# Interface substitutions in a minibinder against an Hpt domain-containing protein

The target was an Hpt domain-containing protein from Verrucomicrobiota, possibly represented here by a single domain. Its binding site was largely helical and combined nonpolar, polar and charged residues.

Target sequence: MSTDTPIDPEAIENLRALNPDDDDAFLKDIIGIFLEDTPQRIAELKQCLVSYDQPKFTRAAHSIKGSASNLGASLVRSVAEQIEHQSRNSGLGEMEPFIQKLESEFAVAKAELDRIAGL

Starting 67-residue minibinder: SKERVQRIAYRQALADAADEPEVSEEVVEEAMENPEEVVEELLASEEFKDMPVQRRLLRRFAELASQ

Folding the sequences together gives this model.
Amino acid sequence: MSTDTPIDPEAIENLRALNPDDDDAFLKDIIGIFLEDTPQRIAELKQCLVSYDQPKFTRAAHSIKGSASNLGASLVRSVAEQIEHQSRNSGLGEMEPFIQKLESEFAVAKAELDRIAGL
Amino acid sequence: SKERVQRIAYRQALADAADEPEVSEEVVEEAMENPEEVVEELLASEEFKDMPVQRRLLRRFAELASQ
Repeated sequence: MSTDTPIDPEAIENLRALNPDDDDAFLKDIIGIFLEDTPQRIAELKQCLVSYDQPKFTRAAHSIKGSASNLGASLVRSVAEQIEHQSRNSGLGEMEPFIQKLESEFAVAKAELDRIAGL
Repeated sequence: SKERVQRIAYRQALADAADEPEVSEEVVEEAMENPEEVVEELLASEEFKDMPVQRRLLRRFAELASQ
């Protein structure tokens, strides 16, 4: 049985604990924000490759890492962390495969978050 | 309890803002004493301007502190 879950259930329970007894309304709000924002941050990563804006690229990766961590999207967080680290330390070379992997992991996380939110 | 949940959430938000794996208990205790002020300072920072998930979490933390 695989132990690779796209969303860590402990993270979801921590979010539920912030507003219990609301039929998951707060959890769903957080999920909705994450699902709307992450594609915008990924688009920003791609724009920064074209414009060679390394600080903005690194900040966008940092933002994805933080939001994925809060949602328990551990694989999205891991790839975003790699992108952040390499862009901070080594610049923007050969980032396209990392962004493609980030997109792939986000799609997997989105499917599970849709299921958790009852979408 | 709500205080324990709030403390855990503040610790994580403060660590994220500082880009650190953890923050001292003194920092967390200050935030628990003045939560609305601390949240306003964090929301005004450059660190969170493009982090809407963390901004929503910070606002929830302030709501809990005002109850």

All structures and binding effects were computational predictions, so experiments might show otherwise.

## 1. Valine 5 to alanine

Scoring the binder substitution valine 5 to alanine suggested essentially unchanged binding. In helix 1, Val5 had rested against target Ala17 and Leu18. Alanine made no steady contact, implying that this packing contributed little. The starting design was retained.

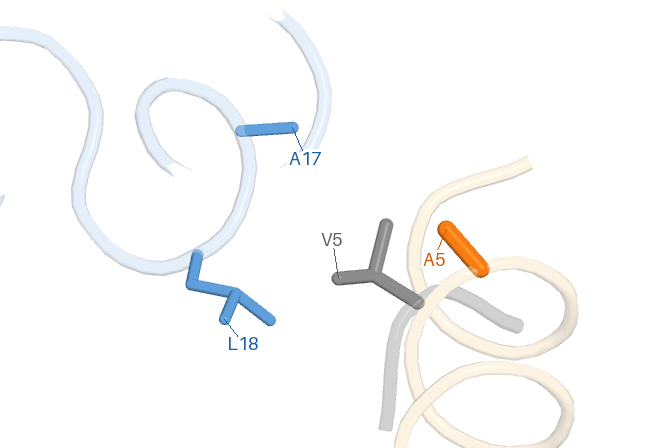
Valine 5 to alanine, with the old side chain in gray, the new one in orange and target Ala17 and Leu18 in blue. These views use one predicted model apiece and draw its polar contacts as dashes; the text counts only contacts that most of the models share.

## 2. Glutamate 47 to asparagine

The binder was altered by changing glutamate 47 to asparagine, and its predicted grip stayed about as it was. This loop residue gave up only a glancing contact with target His62. The substitution was not kept.

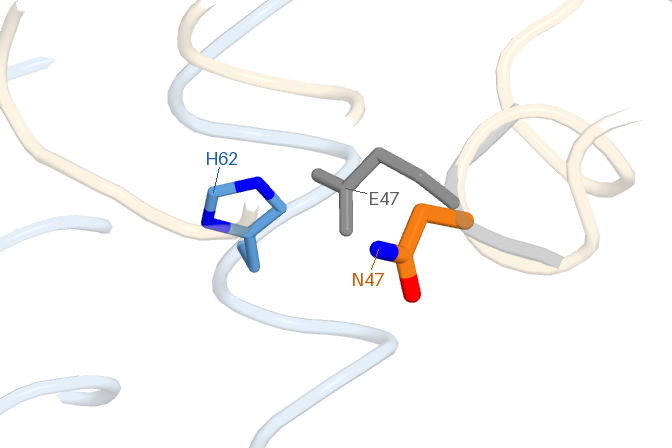
Glutamate 47 to asparagine, beside target His62.

## 3. Glutamine 54 to asparagine

As a result of changing glutamine 54 to asparagine, much predicted affinity was lost. Gln54, in helix 4, had only brushed target Gly66, Ser67 and Asn70, yet the variant could not be placed reliably. Those light contacts did not explain why one methylene group mattered so much. Glutamine stayed.

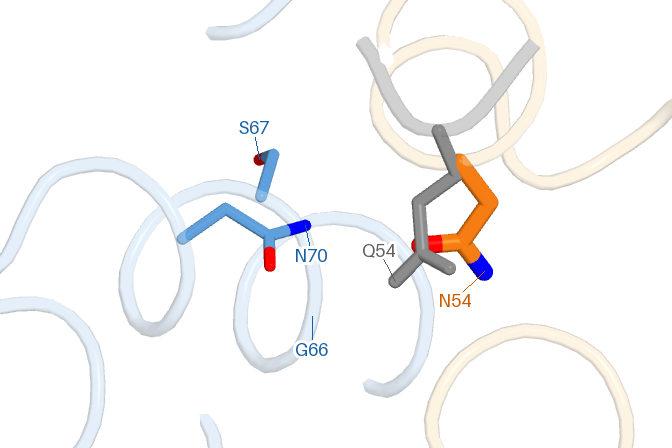
Glutamine 54 to asparagine, overlaid on the earlier pose near target Gly66, Ser67 and Asn70.

## 4. Valine 5 to isoleucine and proline 52 to asparagine

Together, valine 5 to isoleucine and proline 52 to asparagine pushed modelled binding in neither direction. Ile5 preserved the packing against target Ala17 and Leu18. In helix 4, Asn52 lost proline's contact with target Ile33 but added a hydrogen bond to target Asp37, possibly an even trade. Neither was adopted.

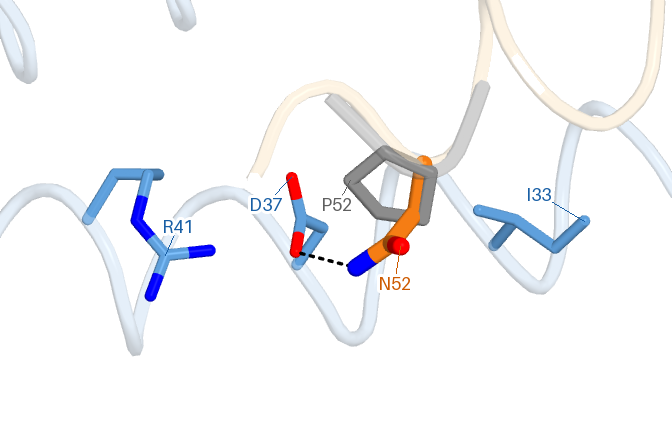
Proline 52 to asparagine, with target Ile33, Asp37 and Arg41.

## 5. Aspartate 50 to glutamate

Evaluating aspartate 50 to glutamate suggested little change in predicted binding. The longer loop residue formed a salt bridge with target Arg41 and a backbone hydrogen bond to target Ser63, but remained near the like charge of target Glu44. The added contacts brought no evident benefit, and aspartate was retained.

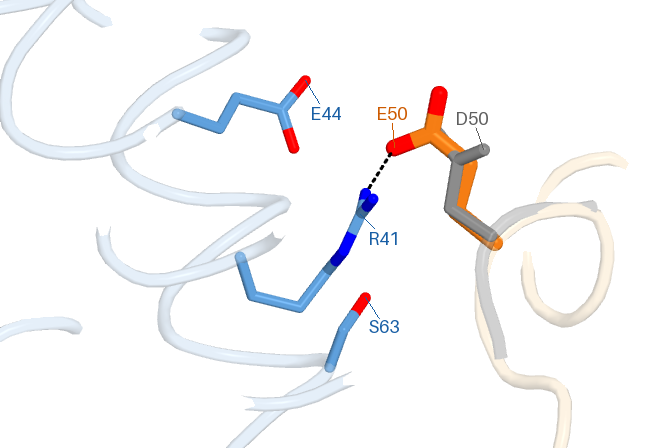
Aspartate 50 to glutamate, with target Arg41, Glu44 and Ser63.

## 6. Proline 52 to leucine

Changing proline 52 to leucine greatly loosened the binder's predicted grip. Proline had lain against target Ile33 and Asp37, whereas the variant had no dependable bound arrangement and was discarded. Since asparagine had been tolerated in step 4, leucine's nonpolar bulk seemed a likelier cause than the loss of proline itself.

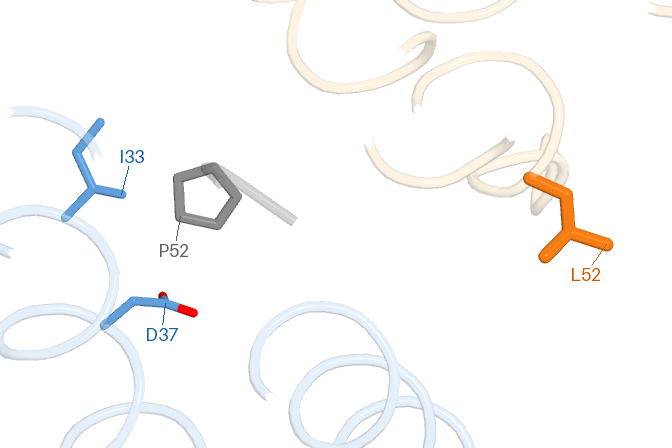
Proline 52 to leucine, overlaid on the earlier pose near target Ile33 and Asp37.

## 7. Leucine 57 to phenylalanine

With leucine 57 changed to phenylalanine, predicted affinity was lost. From helix 4, leucine had contacted target Phe26, Ile30 and Asn70, while the ring met target Leu15 and Phe26. Binder Arg60 also lost its packing and hydrogen bond with target Leu18, suggesting that the larger residue disturbed the neighbouring fit. Leucine stayed.

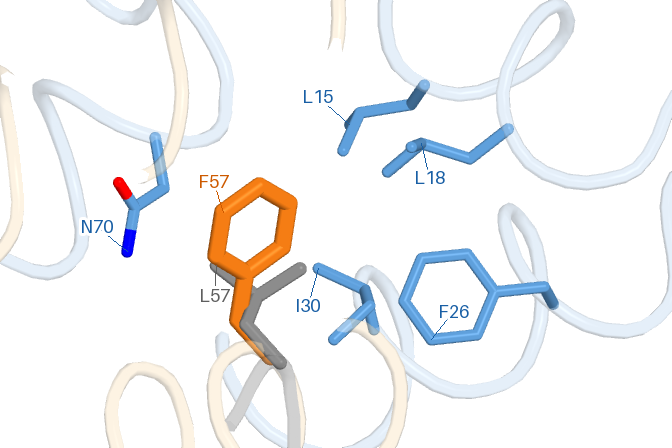
Leucine 57 to phenylalanine, among target Leu15, Leu18, Phe26, Ile30 and Asn70.

## 8. Valine 53 to lysine

Changing valine 53 to lysine pushed computed binding sharply downward. Val53, in helix 4, had nestled against target Ile33, Phe34 and Ser67, a mostly nonpolar patch probably ill suited to a long, charged side chain. The variant's placement was uncertain, and it was dropped.

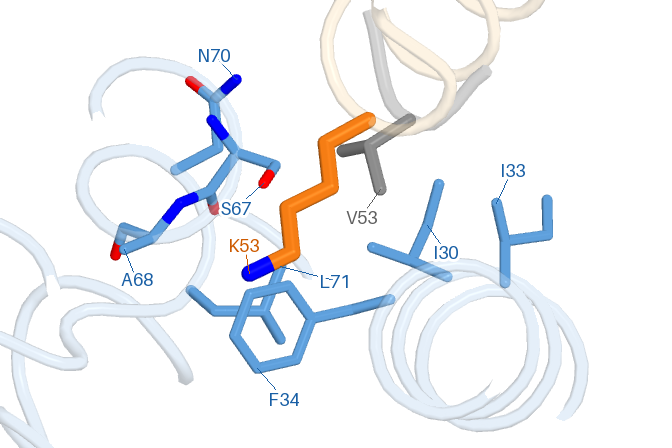
Valine 53 to lysine, overlaid on the earlier pose among target residues including Ile30, Ile33, Phe34 and Ser67.

## 9. Methionine 51 to glutamate

Scoring methionine 51 to glutamate suggested better binding. The loop methionine had lain against target His62 and Ser63. Glutamate formed a salt bridge with target Arg41 and a hydrogen bond to Ser63, apparently a better match for this polar surface. Binder Asp50 gained a backbone hydrogen bond to target Arg41 and no longer sat near target Glu44, although binder Asp19 lost its salt bridge with target Arg88. This became the best design so far.

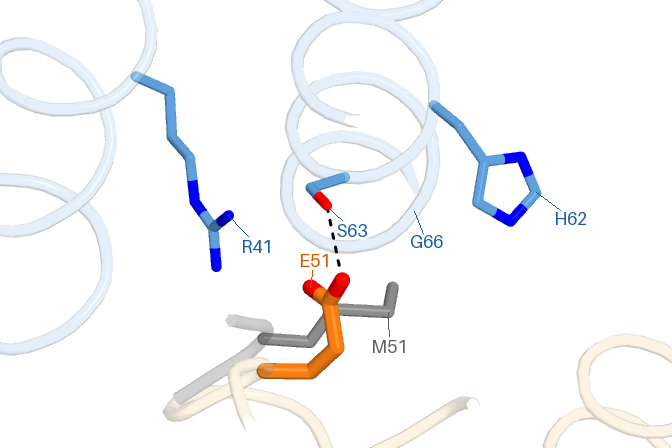
Methionine 51 to glutamate, with target Arg41, His62, Ser63 and Gly66.

## 10. Arginine 56 to histidine and arginine 60 to glutamate

Binder helix 4 was altered by arginine 56 to histidine and arginine 60 to glutamate, leaving the predicted grip much the same. His56 still lay against target Phe26, Ile30 and Ile33 but lacked the salt bridge to Asp29. Glu60 kept contact with target Asn19 and Phe26 but not Leu18. New packing of binder Val5 against target Asn14, and binder Val53 against target Ile30, may have compensated. Both arginines were retained.

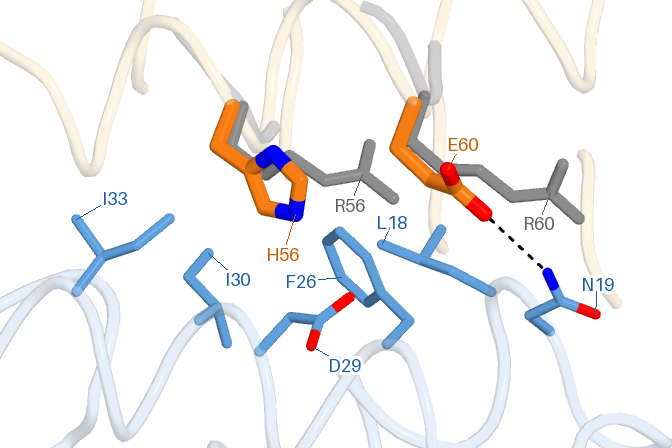
Arginine 56 to histidine and arginine 60 to glutamate, with target Leu18, Asn19, Phe26, Asp29, Ile30 and Ile33.

## 11. Valine 53 to alanine and phenylalanine 61 to tyrosine

As a result of valine 53 to alanine and phenylalanine 61 to tyrosine, predicted affinity fell steeply. Valine had covered target Ile33, Phe34 and Ser67, and phenylalanine, also in helix 4, had met target Leu18. No reliable complex emerged. Lost packing at position 53 was a plausible cause, but the two effects could not be separated. Both substitutions were rejected.

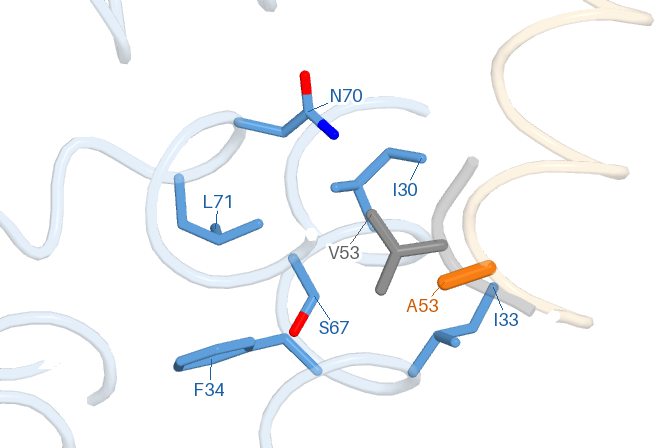
Valine 53 to alanine, overlaid on the earlier pose among target residues including Ile33, Phe34 and Ser67.

## 12. Aspartate 16 to phenylalanine

Changing aspartate 16 to phenylalanine pushed modelled binding upward. Asp16, in helix 1, had lacked a steady partner. Phenylalanine settled against target His62, Ser63 and Gly66 and made a backbone hydrogen bond to His62, its ring probably suiting the open surface beside glycine. Binder Arg4 and Asp19 gained salt bridges with target Glu10 and Arg88, respectively, and binder Val5 reached target Asn14. The substitution was carried forward.

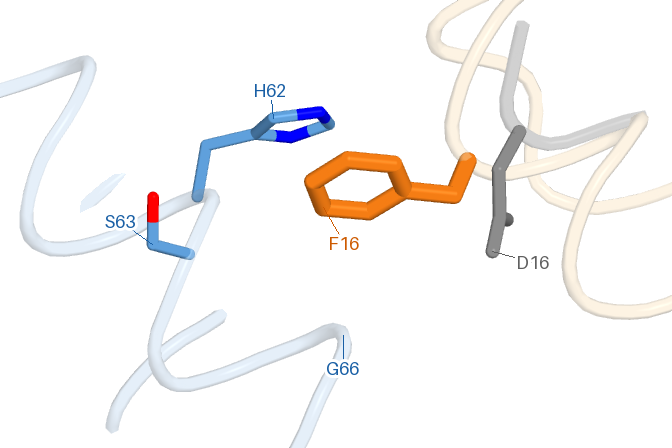
Aspartate 16 to phenylalanine, with target His62, Ser63 and Gly66.

## 13. Aspartate 50 to glutamine and proline 52 to aspartate

Modelling aspartate 50 to glutamine with proline 52 to aspartate suggested poorer binding. Binder Asp50 had by now held target Arg41 through a salt bridge and a backbone hydrogen bond, whereas glutamine merely grazed it. Binder Asp52 lost contact with target Ile33 and put a negative charge beside target Asp37. Either change could have been responsible, and neither was kept.

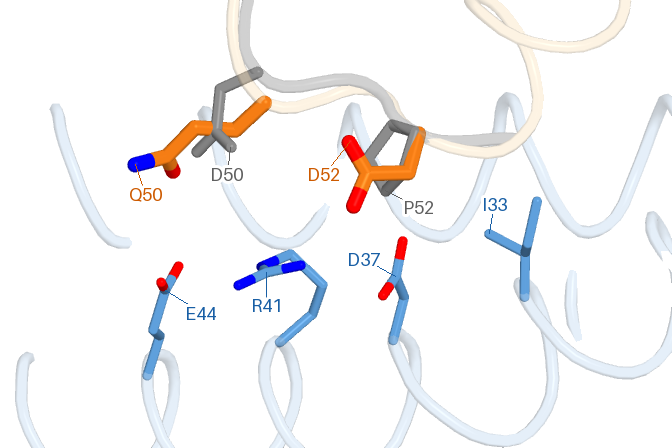
Aspartate 50 to glutamine and proline 52 to aspartate, with target Ile33, Asp37, Arg41 and Glu44.

## 14. Lysine 2 to arginine and valine 5 to alanine

The binder was altered by lysine 2 to arginine and valine 5 to alanine, and its predicted grip tightened. Unlike lysine, Arg2 in the terminal loop skimmed target Ala17 and Leu18, while Ala5 preserved valine's packing against target Asn14 and Leu18. Binder Gln12 gained a hydrogen bond to the backbone of target Ser69, and binder Val53 reached target Asn70. Alanine alone had been neutral in step 1, but in a different background, so credit could not be assigned. Both were kept.

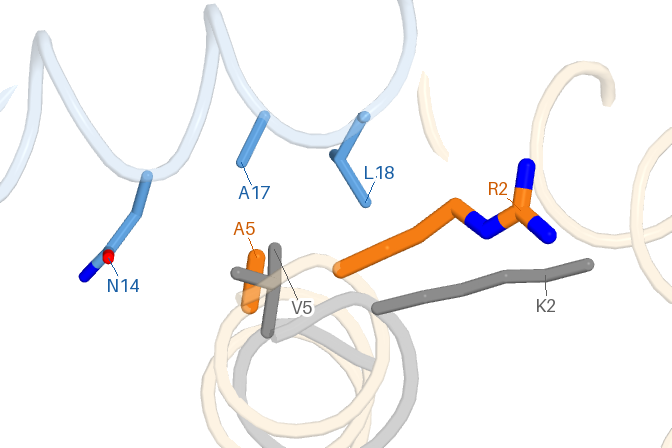
Lysine 2 to arginine and valine 5 to alanine, with target Asn14, Ala17 and Leu18.

## 15. Glutamate 47 to aspartate

With glutamate 47 changed to aspartate, predicted affinity was neither clearly gained nor lost. Both residues made a backbone hydrogen bond to target Arg59, which presumably depended little on side-chain length. Glutamate stayed.

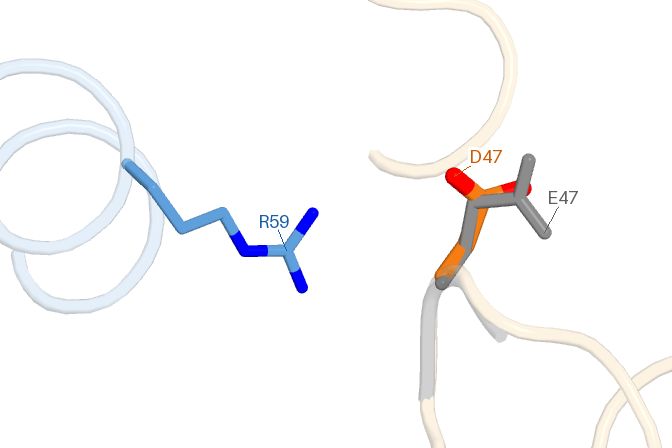
Glutamate 47 to aspartate, beside target Arg59.

## 16. Phenylalanine 61 to leucine

Changing phenylalanine 61 to leucine moved computed binding upward. Leucine touched target Leu18 more lightly than the ring had, and binder Val53 lost its contact with target Asn70, so the contacts did not explain the gain. The variant became the best design so far.

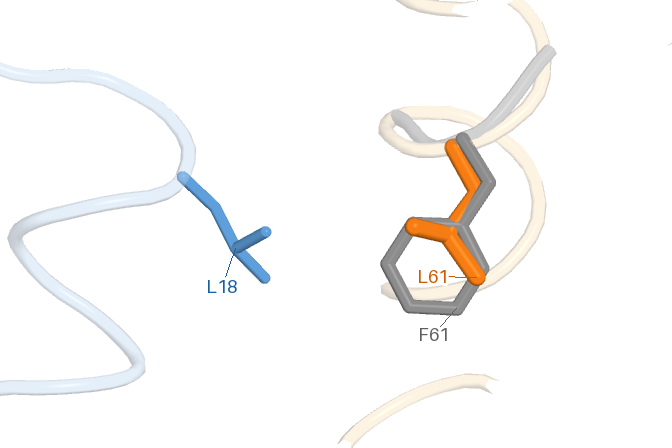
Phenylalanine 61 to leucine, beside target Leu18.

## 17. Alanine 5 to leucine

Scoring alanine 5 to leucine suggested weaker binding. Leucine kept contact with target Asn14 but exchanged Leu18 for Ala17, and binder Gln12 lost its hydrogen bond to target Ser69. Valine and isoleucine had been tolerated earlier, so leucine's shape in this background, rather than size alone, may have shifted helix 1. Alanine was retained.

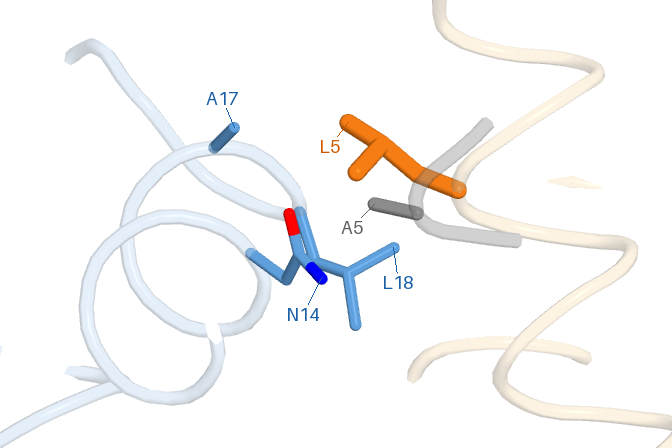
Alanine 5 to leucine, with target Asn14, Ala17 and Leu18.

## Final design and target preferences

The overall best design came from step 16 and was predicted to bind far better than the start. It combined lysine 2 to arginine, valine 5 to alanine, aspartate 16 to phenylalanine, methionine 51 to glutamate and phenylalanine 61 to leucine.

Final sequence: SRERAQRIAYRQALAFAADEPEVSEEVVEEAMENPEEVVEELLASEEFKDEPVQRRLLRRLAELASQ

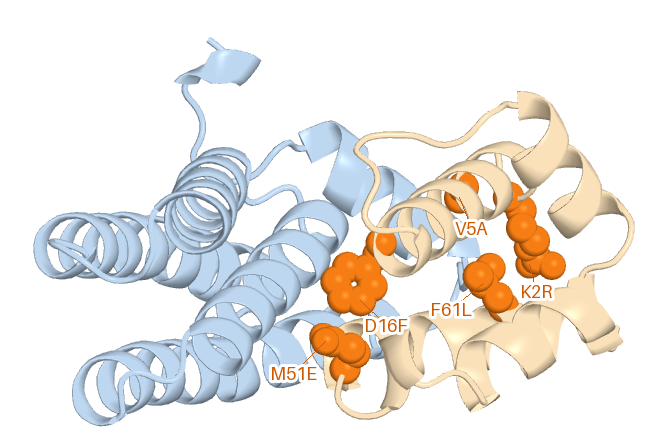
The final complex, with the target in pale blue, the binder in pale orange and side chains that differ from the start as orange spheres.

The predictions favored moderately sized aliphatic side chains, binder Val53 and Leu57, against the target's nonpolar patch of Phe26, Ile30, Ile33 and Phe34. Along the same binder helix, they favored proline at 52 (asparagine was tolerated), glutamine at 54 and leucine at 61, while Arg56 and Arg60 could be replaced together. The polar surface around target Arg41, Arg59 and Ser63 suited an acidic binder loop, with glutamate at 51 and probably an acid at 50. In binder helix 1, the preference was for phenylalanine at 16, over target His62 and Gly66, and alanine at 5, accompanied by arginine at 2.

The predictions argued against leucine at binder positions 5 or 52, lysine at 53, asparagine at 54 and phenylalanine at 57. They also disfavored two binder pairs whose members were not tested separately: Ala53 with Tyr61, and Gln50 with Asp52.